The surface this binder covers belongs to a DUF4440 domain-containing protein from Alphaproteobacteria. It is built mostly from helices and the loops beside them, with one strand supplying an arginine at the edge. Small and nonpolar residues sit close to charged ones, so a binder must fill shallow greasy patches while finding partners for the charges. Every structure, contact and change in binding described here was computed rather than measured, and whether any of these designs really binds is unknown.

Target sequence: MTQSSHLATLSDLNHNYVRSVDQADVKWFDQHLAQDFMNINPDGSRLDRAGFLAQIGRGSVVKEIREHDVKIRLLGDYAVIHARTSYQKPDGTEGAGWYTDDWQLRPEGWRCVSAHVSRS

Starting binder, a 91-residue helical minibinder: GLEEELYEEGSRPLREALEEVLAEGLTERERAAVERIFEAFRRALREFVREAAALIGDDEDLETFVRKNAERLARNQRELMEAALERLRAQ

The two are predicted to dock like this:
């Protein structure tokens, strides 16, 4: 696969990641998270794979989550995605955040191995 | 109060789904996997109710929002347990 093909794939994965957070799509994450995946939430709490899937599966208190300013750094069979998020809070005001996700190319395709989320 | 009541209400279908799956006669590895999923989902429900209560002031709106999402959580838990068992049994 060419570098440009990997970048297109990672771009689609990044969009589906954000969509799946927004829509509580646990199945998509179950198919794309590495078995040793770890997430760090904005409050500093750490979730392993099962904890993250449960967090996704409960749904989000915020809605209309969108990614912006996406930067994909392809480093061989490893990739880092940086992006900004926007979302609507329950009171109608806009929230924002940033994330960094790490992906690794495995025989079965790209898998997310780490996520780190912050909010402004 | 309402927060604890919504947590207790939402946790019942999570426990019922676990009990149904455990009744299927699981191996030790399978049992450990579904119990770990249950505990993760129970914790996620508690944190979700807490977060929602902090952000939604109207009691009726809070009830509606939490109940809808707790129903989704329970469905997602069952599907994840089934997927985990399917993968273990294919090994």
């Amino acid at each position: 696969m060419t570098q440009s093909s990997h970048l297109a794939t990672l771009s689609d994965l990044n969009h589906n990641y954000v969509r799946s957070v927004d829509q509580a799509d646990v199945k998509w994450f179950d198919q794309h998270l590495a078995q040793d995946f770890m997430n760090i939430n904005p409050d500093g709490s750490r979730l392993d794979r099962a904890g993250f899937l449960a967090q996704i599966g409960r749904g989000s208190v915020v809605k209309e989550i969108r990614e912006h300013d996406v930067k994909i750094r392809l480093l061989g069979d490893y990739a880092v995605i940086h992006a900004r998020t926007s979302y609507q809070k329950p009171d109608g005001t806009e929230g924002a955040g940033w994330y960094t996700d790490d992906w690794q190319l495995r025989p079965e395709g790209w898998r997310c191995v780490s996520a780190h989320v912050s909010r402004s | 109060g309402l927060e604890e009541e919504l947590y207790e209400e939402g946790s019942r279908p999570l426990r019922e789904a676990l009990e149904e799956v455990l009744a299927e006669g699981l191996t030790e590895r399978e049992r450990a996997a579904v119990e770990r999923i249950f505990e993760a989902f129970r914790r996620a429900l508690r944190e979700f109710v807490r977060e929602a209560a902090a952000l939604i002031g109207d009691d009726e709106d809070l009830e509606t929002f939490v109940r809808k999402n707790a129903e989704r959580l329970a469905r997602n838990q069952r599907e994840l347990m089934e997927a985990a068992l399917e993968r273990l049994r294919a090994q």

The starting binder met this surface with its second and third helices. From helix 2, Ala40, Phe41 and Ala44 lay against the target's Ala50, Leu53 and Ala54, while Phe48, Glu51 and Leu55 reached its Arg58, Val61 and Pro90. From helix 3, Asn76 hydrogen-bonded to the backbone of the target's Ala24 and Gly57, Leu80 covered Val26, Asp30 and Leu53, and Arg87 formed a salt bridge with Asp30.

The first candidate carried F48M, in the middle of helix 2. With it introduced, the predicted verdict for binding was essentially no change, and the starting binder remained the working design. Phe48 had rested against the target's Arg58 and Val61; Met48 kept only Arg58. Methionine is also large and nonpolar, which may be why so little was lost.

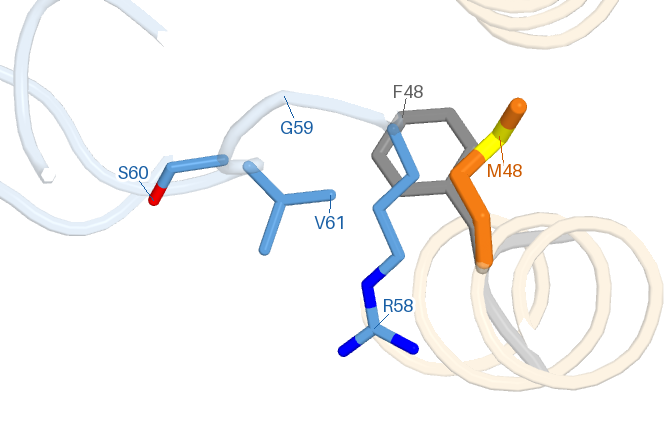
Close-up of F48M, with the old side chain in gray, the new one in orange and the target's Arg58, Gly59, Ser60 and Val61 in blue. These views use one predicted model apiece and draw its polar contacts as dashes; some don't hold up in repeat predictions, and the text doesn't count them.

The next candidate combined E79I and A83L, about one turn apart on helix 3, and was predicted to bind the target more readily. Both substitutions were carried forward. Glu79 had no steady contact with the target and Ala83 only grazed Asp30; Ile79 now covered Val26, and Leu83 lay against Lys27 and Asp30. The added nonpolar surface probably helped, though the pair was never separated. Elsewhere, the binder's Glu51 gained a salt bridge with the target's Arg119.

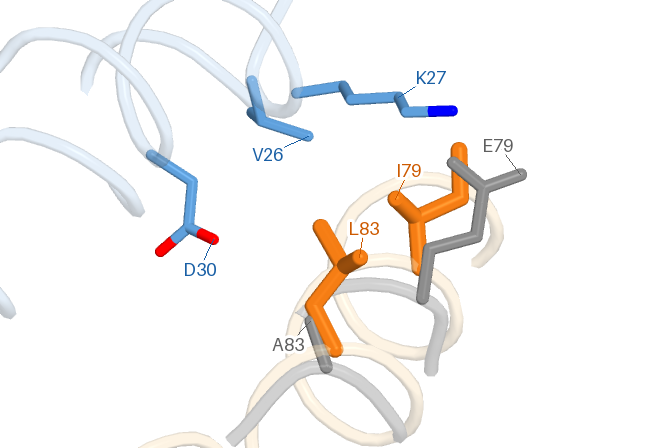
Close-up of E79I and A83L beside the target's Val26, Lys27 and Asp30.

Position 48 came up again with F48Y, and the predicted effect on binding was positive, so Tyr48 entered the working design. Phe48 had touched the target's Arg58 and Val61; Tyr48 held both and added Gly59. That longer reach along the target may account for the gain. The binder's Asn69 also began to hydrogen-bond to the backbone of Arg58.

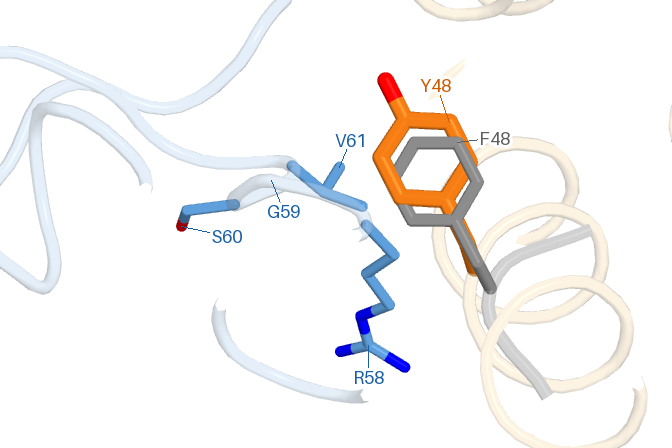
Close-up of F48Y beside the target's Arg58, Gly59, Ser60 and Val61.

With R72Q introduced on helix 3, the predicted verdict for binding was again close to no change, and Arg72 stayed. Both the arginine and the glutamine lay against the target's Ala24. Since the positive charge disappeared at no evident cost, it was probably contributing little.

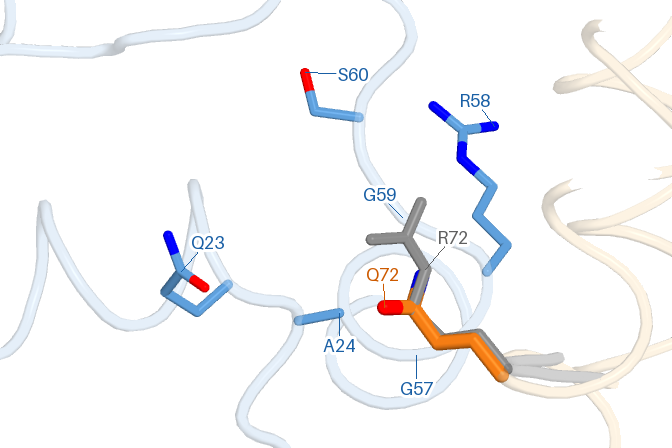
Close-up of R72Q beside the target's Gln23, Ala24, Gly57, Arg58, Gly59 and Ser60.

The candidate pairing L80Y with L83M, both on helix 3, was predicted to bind the target far less readily, and neither substitution was kept. Leu80 had covered Val26, Asp30 and Leu53; Tyr80 shifted to Ala50 and Leu53. Met83 held Asp30 and added Lys27, so position 83 shows no obvious loss. The bulkier, more polar tyrosine may have fitted the patch poorly, but the two changes came together. The hydrogen bonds from Ala44 and Asn69 to Arg58 also vanished.

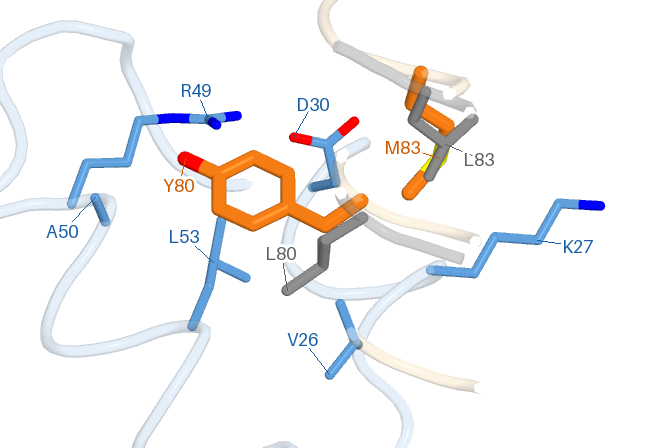
Close-up of L80Y and L83M beside the target's Val26, Lys27, Asp30, Arg49, Ala50 and Leu53.

Next came A40V with F41M, neighbors on helix 2, and their combined predicted effect on binding was negative. The working design was unchanged. Ala40 had lightly touched Ala50, Gly51 and Ala54, whereas Val40 settled on Ala54 alone. Phe41 had lain against Ala54 and Gly57; Met41 lost Gly57. Losing an aromatic ring there may have mattered, but the pair leaves the cause open.

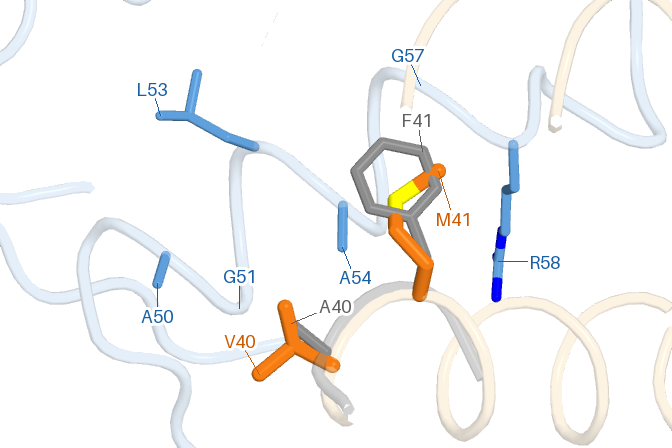
Close-up of A40V and F41M beside the target's Ala50, Gly51, Leu53, Ala54, Gly57 and Arg58.

With F65Y introduced on helix 3, the predicted verdict for binding was practically no change, and Phe65 stayed. Both side chains covered the target's Val61 and Pro90, and Tyr65 added a hydrogen bond to the backbone of Val61. The shared aromatic ring probably did most of the work, as the extra bond brought no visible benefit.

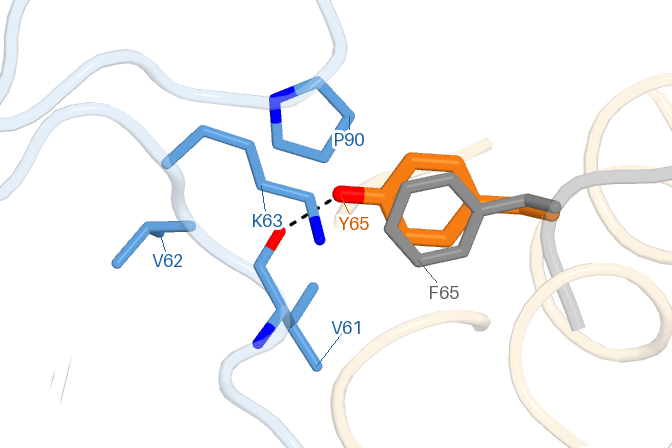
Close-up of F65Y beside the target's Val61, Val62, Lys63 and Pro90.

The candidate with E51L on helix 2 and L80V on helix 3 was predicted to bind the target far less readily, and both were dropped. Glu51 had paired with the target's Arg58 and rested on Val61; Leu51 only skimmed those two. Leu80 had reached Val26, Asp30 and Leu53, and Val80 let go of Asp30. Valine's smaller size may explain that gap, though the fall cannot be assigned to either position.

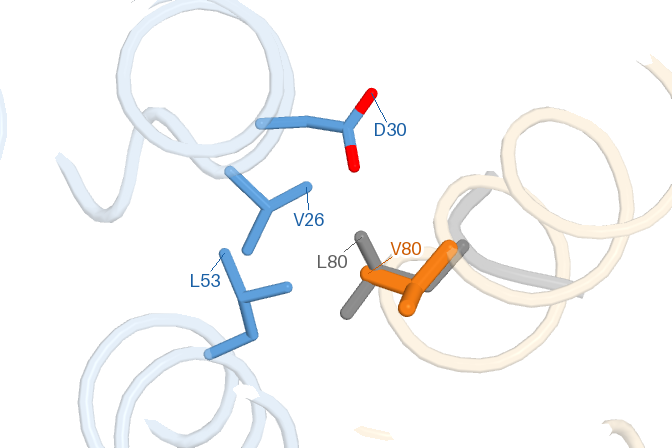
Close-up of L80V beside the target's Val26, Asp30 and Leu53.

For A40I together with R87L, on helices 2 and 3, the predicted effect on binding was strongly negative, and neither was adopted. Ala40 had made light contact with Ala50, Gly51 and Ala54, while Arg87 bridged to Asp30, with the like-charged Arg49 nearby. The model could not place this variant reliably, so its new contacts cannot be read. Leucine carries no charge to pair with Asp30, which may have contributed.

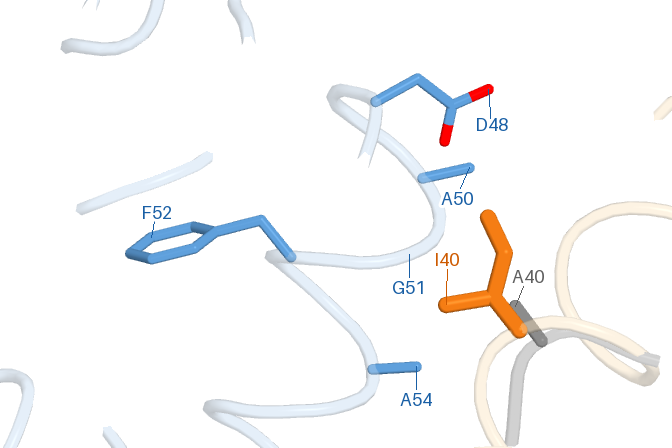
A40I laid onto the earlier design's pose, beside the target's Asp48, Ala50, Gly51, Phe52 and Ala54.

With L73P introduced on helix 3, the predicted verdict for binding was improvement, and Pro73 joined the working design. The contacts do not explain why. Leucine and proline alike lay against the target's Arg58, and the hydrogen bond from Asn69 to that residue's backbone was lost. Proline is usually awkward within a helix, so this gain deserves caution.

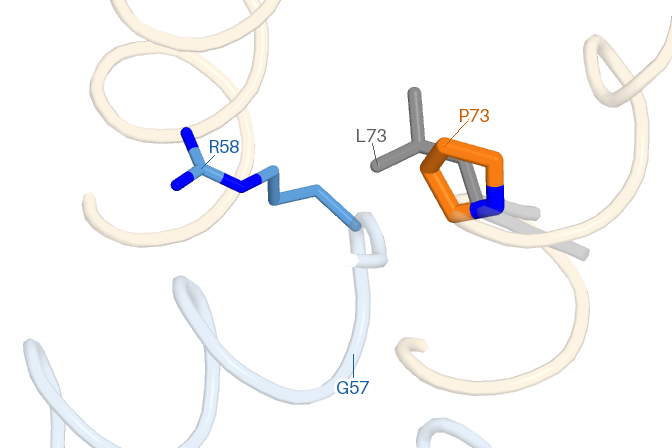
Close-up of L73P beside the target's Gly57 and Arg58.

A candidate with L55H, near the end of helix 2, was predicted to bind the target about as before, and Leu55 was retained. Leu55 had rested on Pro90; His55 kept that contact and added Lys89, while the binder's Ala52 lost Val61. The histidine ring still offers a flat face to the proline, which may be enough at this edge.

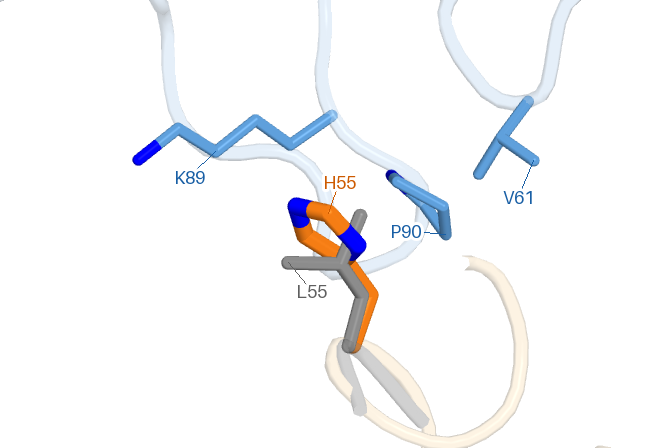
Close-up of L55H beside the target's Val61, Lys89 and Pro90.

Y48L, back in the middle of helix 2, had a predicted effect on binding that was near neutral, and Tyr48 stayed. Tyr48 had covered Arg58, Gly59 and Val61; Leu48 covered Arg58, Gly59 and Ser60. Holding both Arg58 and Gly59 with a large side chain may be what counts, more than the tyrosine's hydroxyl or ring.

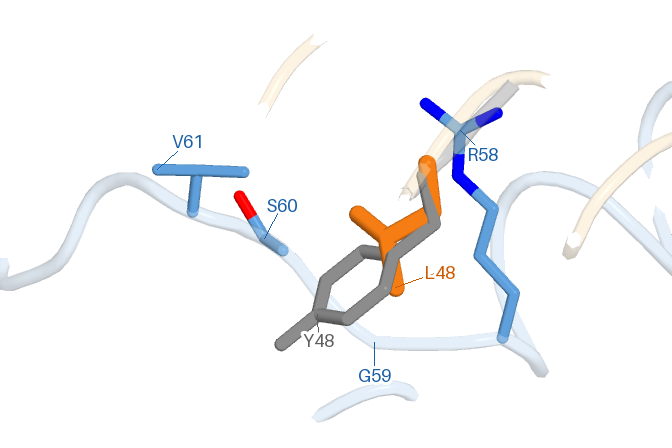
Close-up of Y48L beside the target's Arg58, Gly59, Ser60 and Val61.

With R72K introduced, the predicted verdict for binding was little or no change, and the working design kept Arg72. By now the arginine touched Ala24 and Gly59 and hydrogen-bonded to the backbone of Arg58. Lys72 retained only Ala24, but Asn69 regained its own hydrogen bond to the Arg58 backbone, which may have compensated.

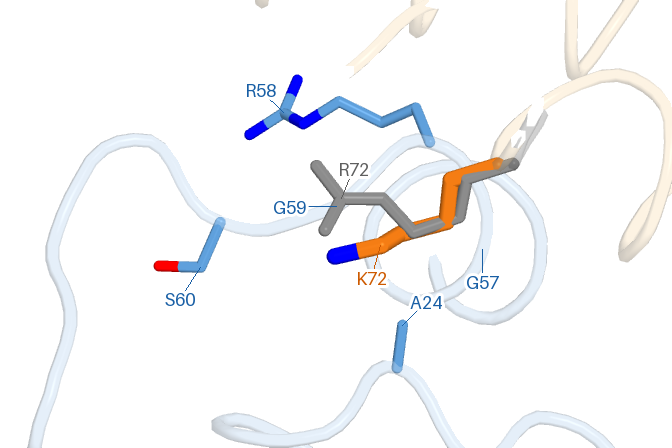
Close-up of R72K beside the target's Ala24, Gly57, Arg58, Gly59 and Ser60.

The candidate joining A44G and A52D, both on helix 2, was predicted to bind the target much less readily, and neither was kept. Ala44 had lain against Ala54 and Arg58, with its backbone hydrogen-bonded to Arg58; Gly44 merely brushed Arg58. Asp52 still touched Val61, as Ala52 had, but Glu51 lost its salt bridge with Arg58. Glycine's missing side chain may have left a gap, though the two changes cannot be untangled.

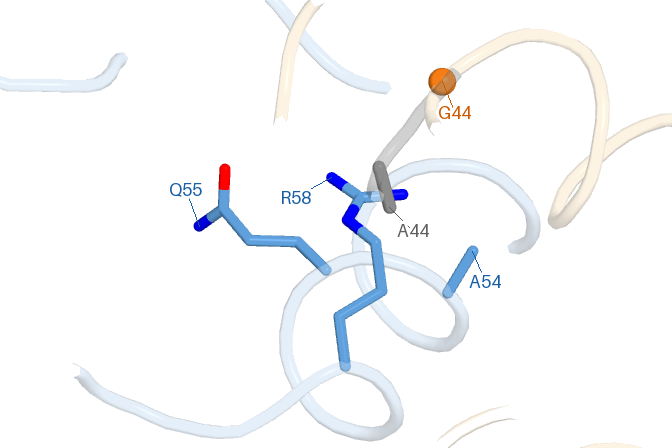
Close-up of A44G beside the target's Ala54, Gln55 and Arg58.

For A40Q alone, the predicted effect on binding was roughly neutral, and Ala40 remained. The alanine had only light contact with Ala50, Gly51 and Ala54, while Gln40 settled against Ala50. A longer polar side chain was evidently tolerated in the model, perhaps because this position carries little of the interface.

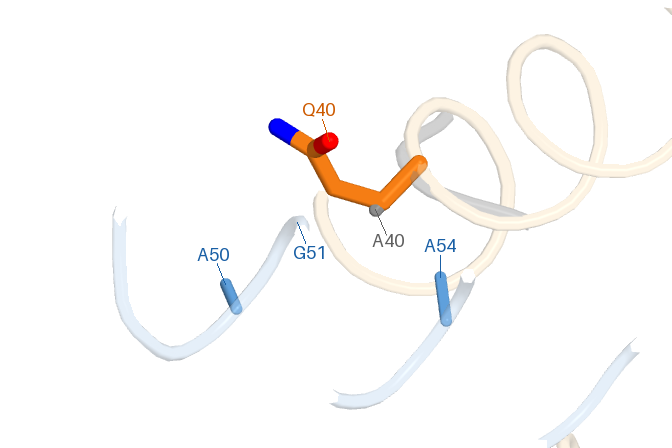
Close-up of A40Q beside the target's Ala50, Gly51 and Ala54.

With P73Y and I79D introduced together on helix 3, the predicted verdict for binding was severe impairment, and both were set aside. Pro73 had rested on Arg58, and Ile79 on Val26 and Lys27. No dependable placement emerged for the variant, so its contacts are unknown. An acidic side chain is a poor replacement for isoleucine against Val26, which may be part of the reason.

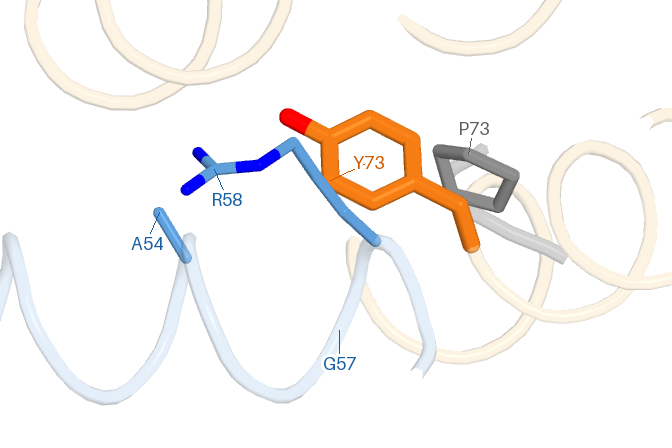
Close-up of P73Y beside the target's Ala54, Gly57 and Arg58.

The candidate with A44F on helix 2 and R72Y on helix 3 was predicted to bind the target far less readily, leaving the working design as it was. Ala44 had sat closely against Ala54 and Arg58, and Arg72 against Ala24 and Gly59. The modelled pose was again too uncertain to interpret. Two bulky rings may have been more than this closely packed region could admit, but neither was tested alone.

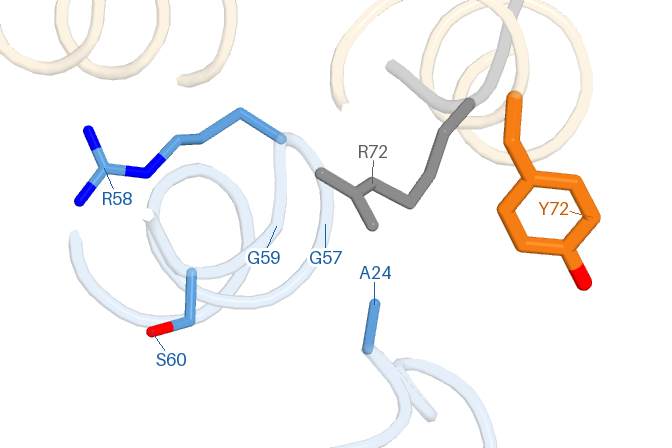
R72Y laid onto the earlier design's pose, beside the target's Ala24, Gly57, Arg58, Gly59 and Ser60.

N76M, a lone substitution on helix 3, had a predicted effect on binding that was strongly negative, and Asn76 stayed. The asparagine had hydrogen-bonded to the backbone of Ala24 and Gly57 while lying against Val26 and Gly57. Methionine's side chain cannot replace those hydrogen bonds, the likeliest reason for the loss, although the variant's own pose was unreliable.

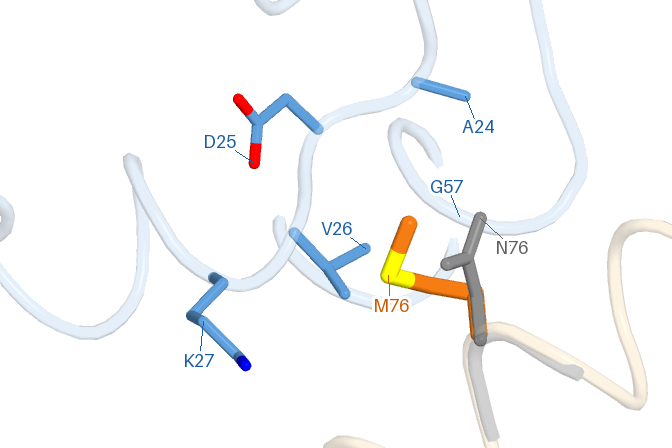
N76M laid onto the earlier design's pose, beside the target's Ala24, Asp25, Val26, Lys27 and Gly57.

With E51K introduced on helix 2, the predicted verdict for binding was no real change, and Glu51 was kept. Glu51 had bridged to both Arg58 and Arg119 while touching Val61. Lys51 gave up both salt bridges, kept Val61 and hydrogen-bonded to Gln55; nearby, the binder's Arg50 paired with the target's Asp43. These new contacts may have offset the lost ones.

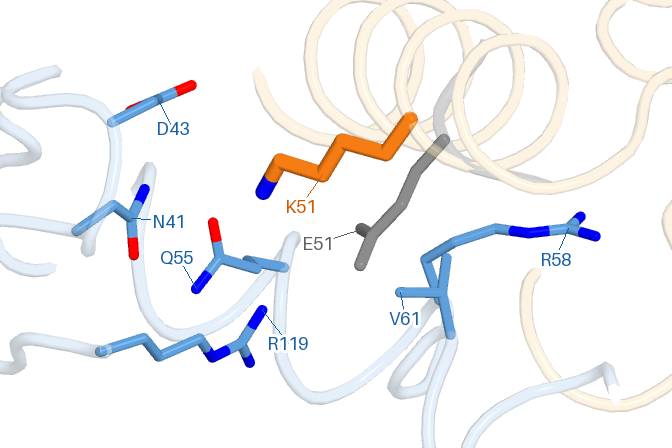
Close-up of E51K beside the target's Asn41, Asp43, Gln55, Arg58, Val61 and Arg119.

The best design of the run was therefore the starting binder with E79I, A83L, F48Y and L73P, predicted to bind far better than the start.

Final sequence: GLEEELYEEGSRPLREALEEVLAEGLTERERAAVERIFEAFRRALREYVREAAALIGDDEDLETFVRKNAERPARNQRILMELALERLRAQ

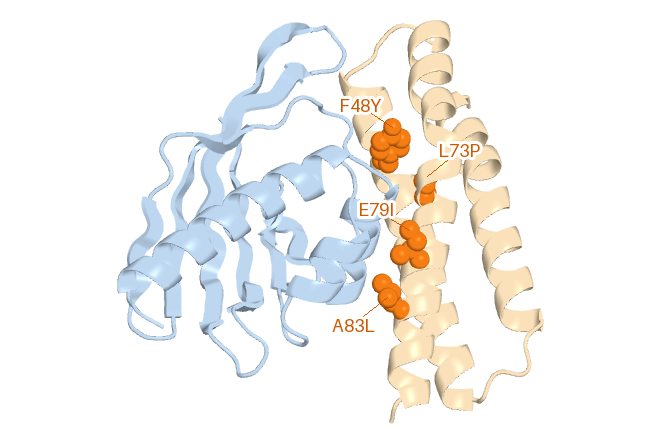
The whole final complex, with the target in pale blue, the binder in pale orange and the side chains that differ from the start as orange spheres.

What this target wants, as far as the predictions favor anything, is a nonpolar strip on helix 3 around one well-kept polar residue. Asn76 is the clearest requirement: it serves the backbone of Ala24 and Gly57, and replacing it alone was very costly. Around it, Ile79 and Leu83 improved the model together by covering Val26, Lys27 and Asp30, and leucine is the safest choice at 80. Tyrosine and valine there both accompanied large losses, though always with a second change.

On helix 2, position 48 favors a large side chain that reaches Arg58 and Gly59, with tyrosine and leucine about equal. Ala44 is best left small but not stripped to glycine, and Phe41 is best left aromatic; both lessons rest on paired changes. Position 65 accepts phenylalanine or tyrosine against Val61 and Pro90, and position 55 accepts leucine or histidine.

Charge needs more care. Glu51 suits Arg58 and Arg119, yet lysine did as well, so its salt bridges are not proven essential. Arg87 remains a sensible partner for Asp30, though it was changed only alongside Ala40. Position 72 tolerated glutamine and lysine, and position 40 tolerated glutamine. Pro73 was favored without a clear reason, so it is better kept here than copied as a rule. The things to avoid are losing Asn76's hydrogen bonds, placing acid against Val26, and crowding bulky rings where the helices sit close to the target.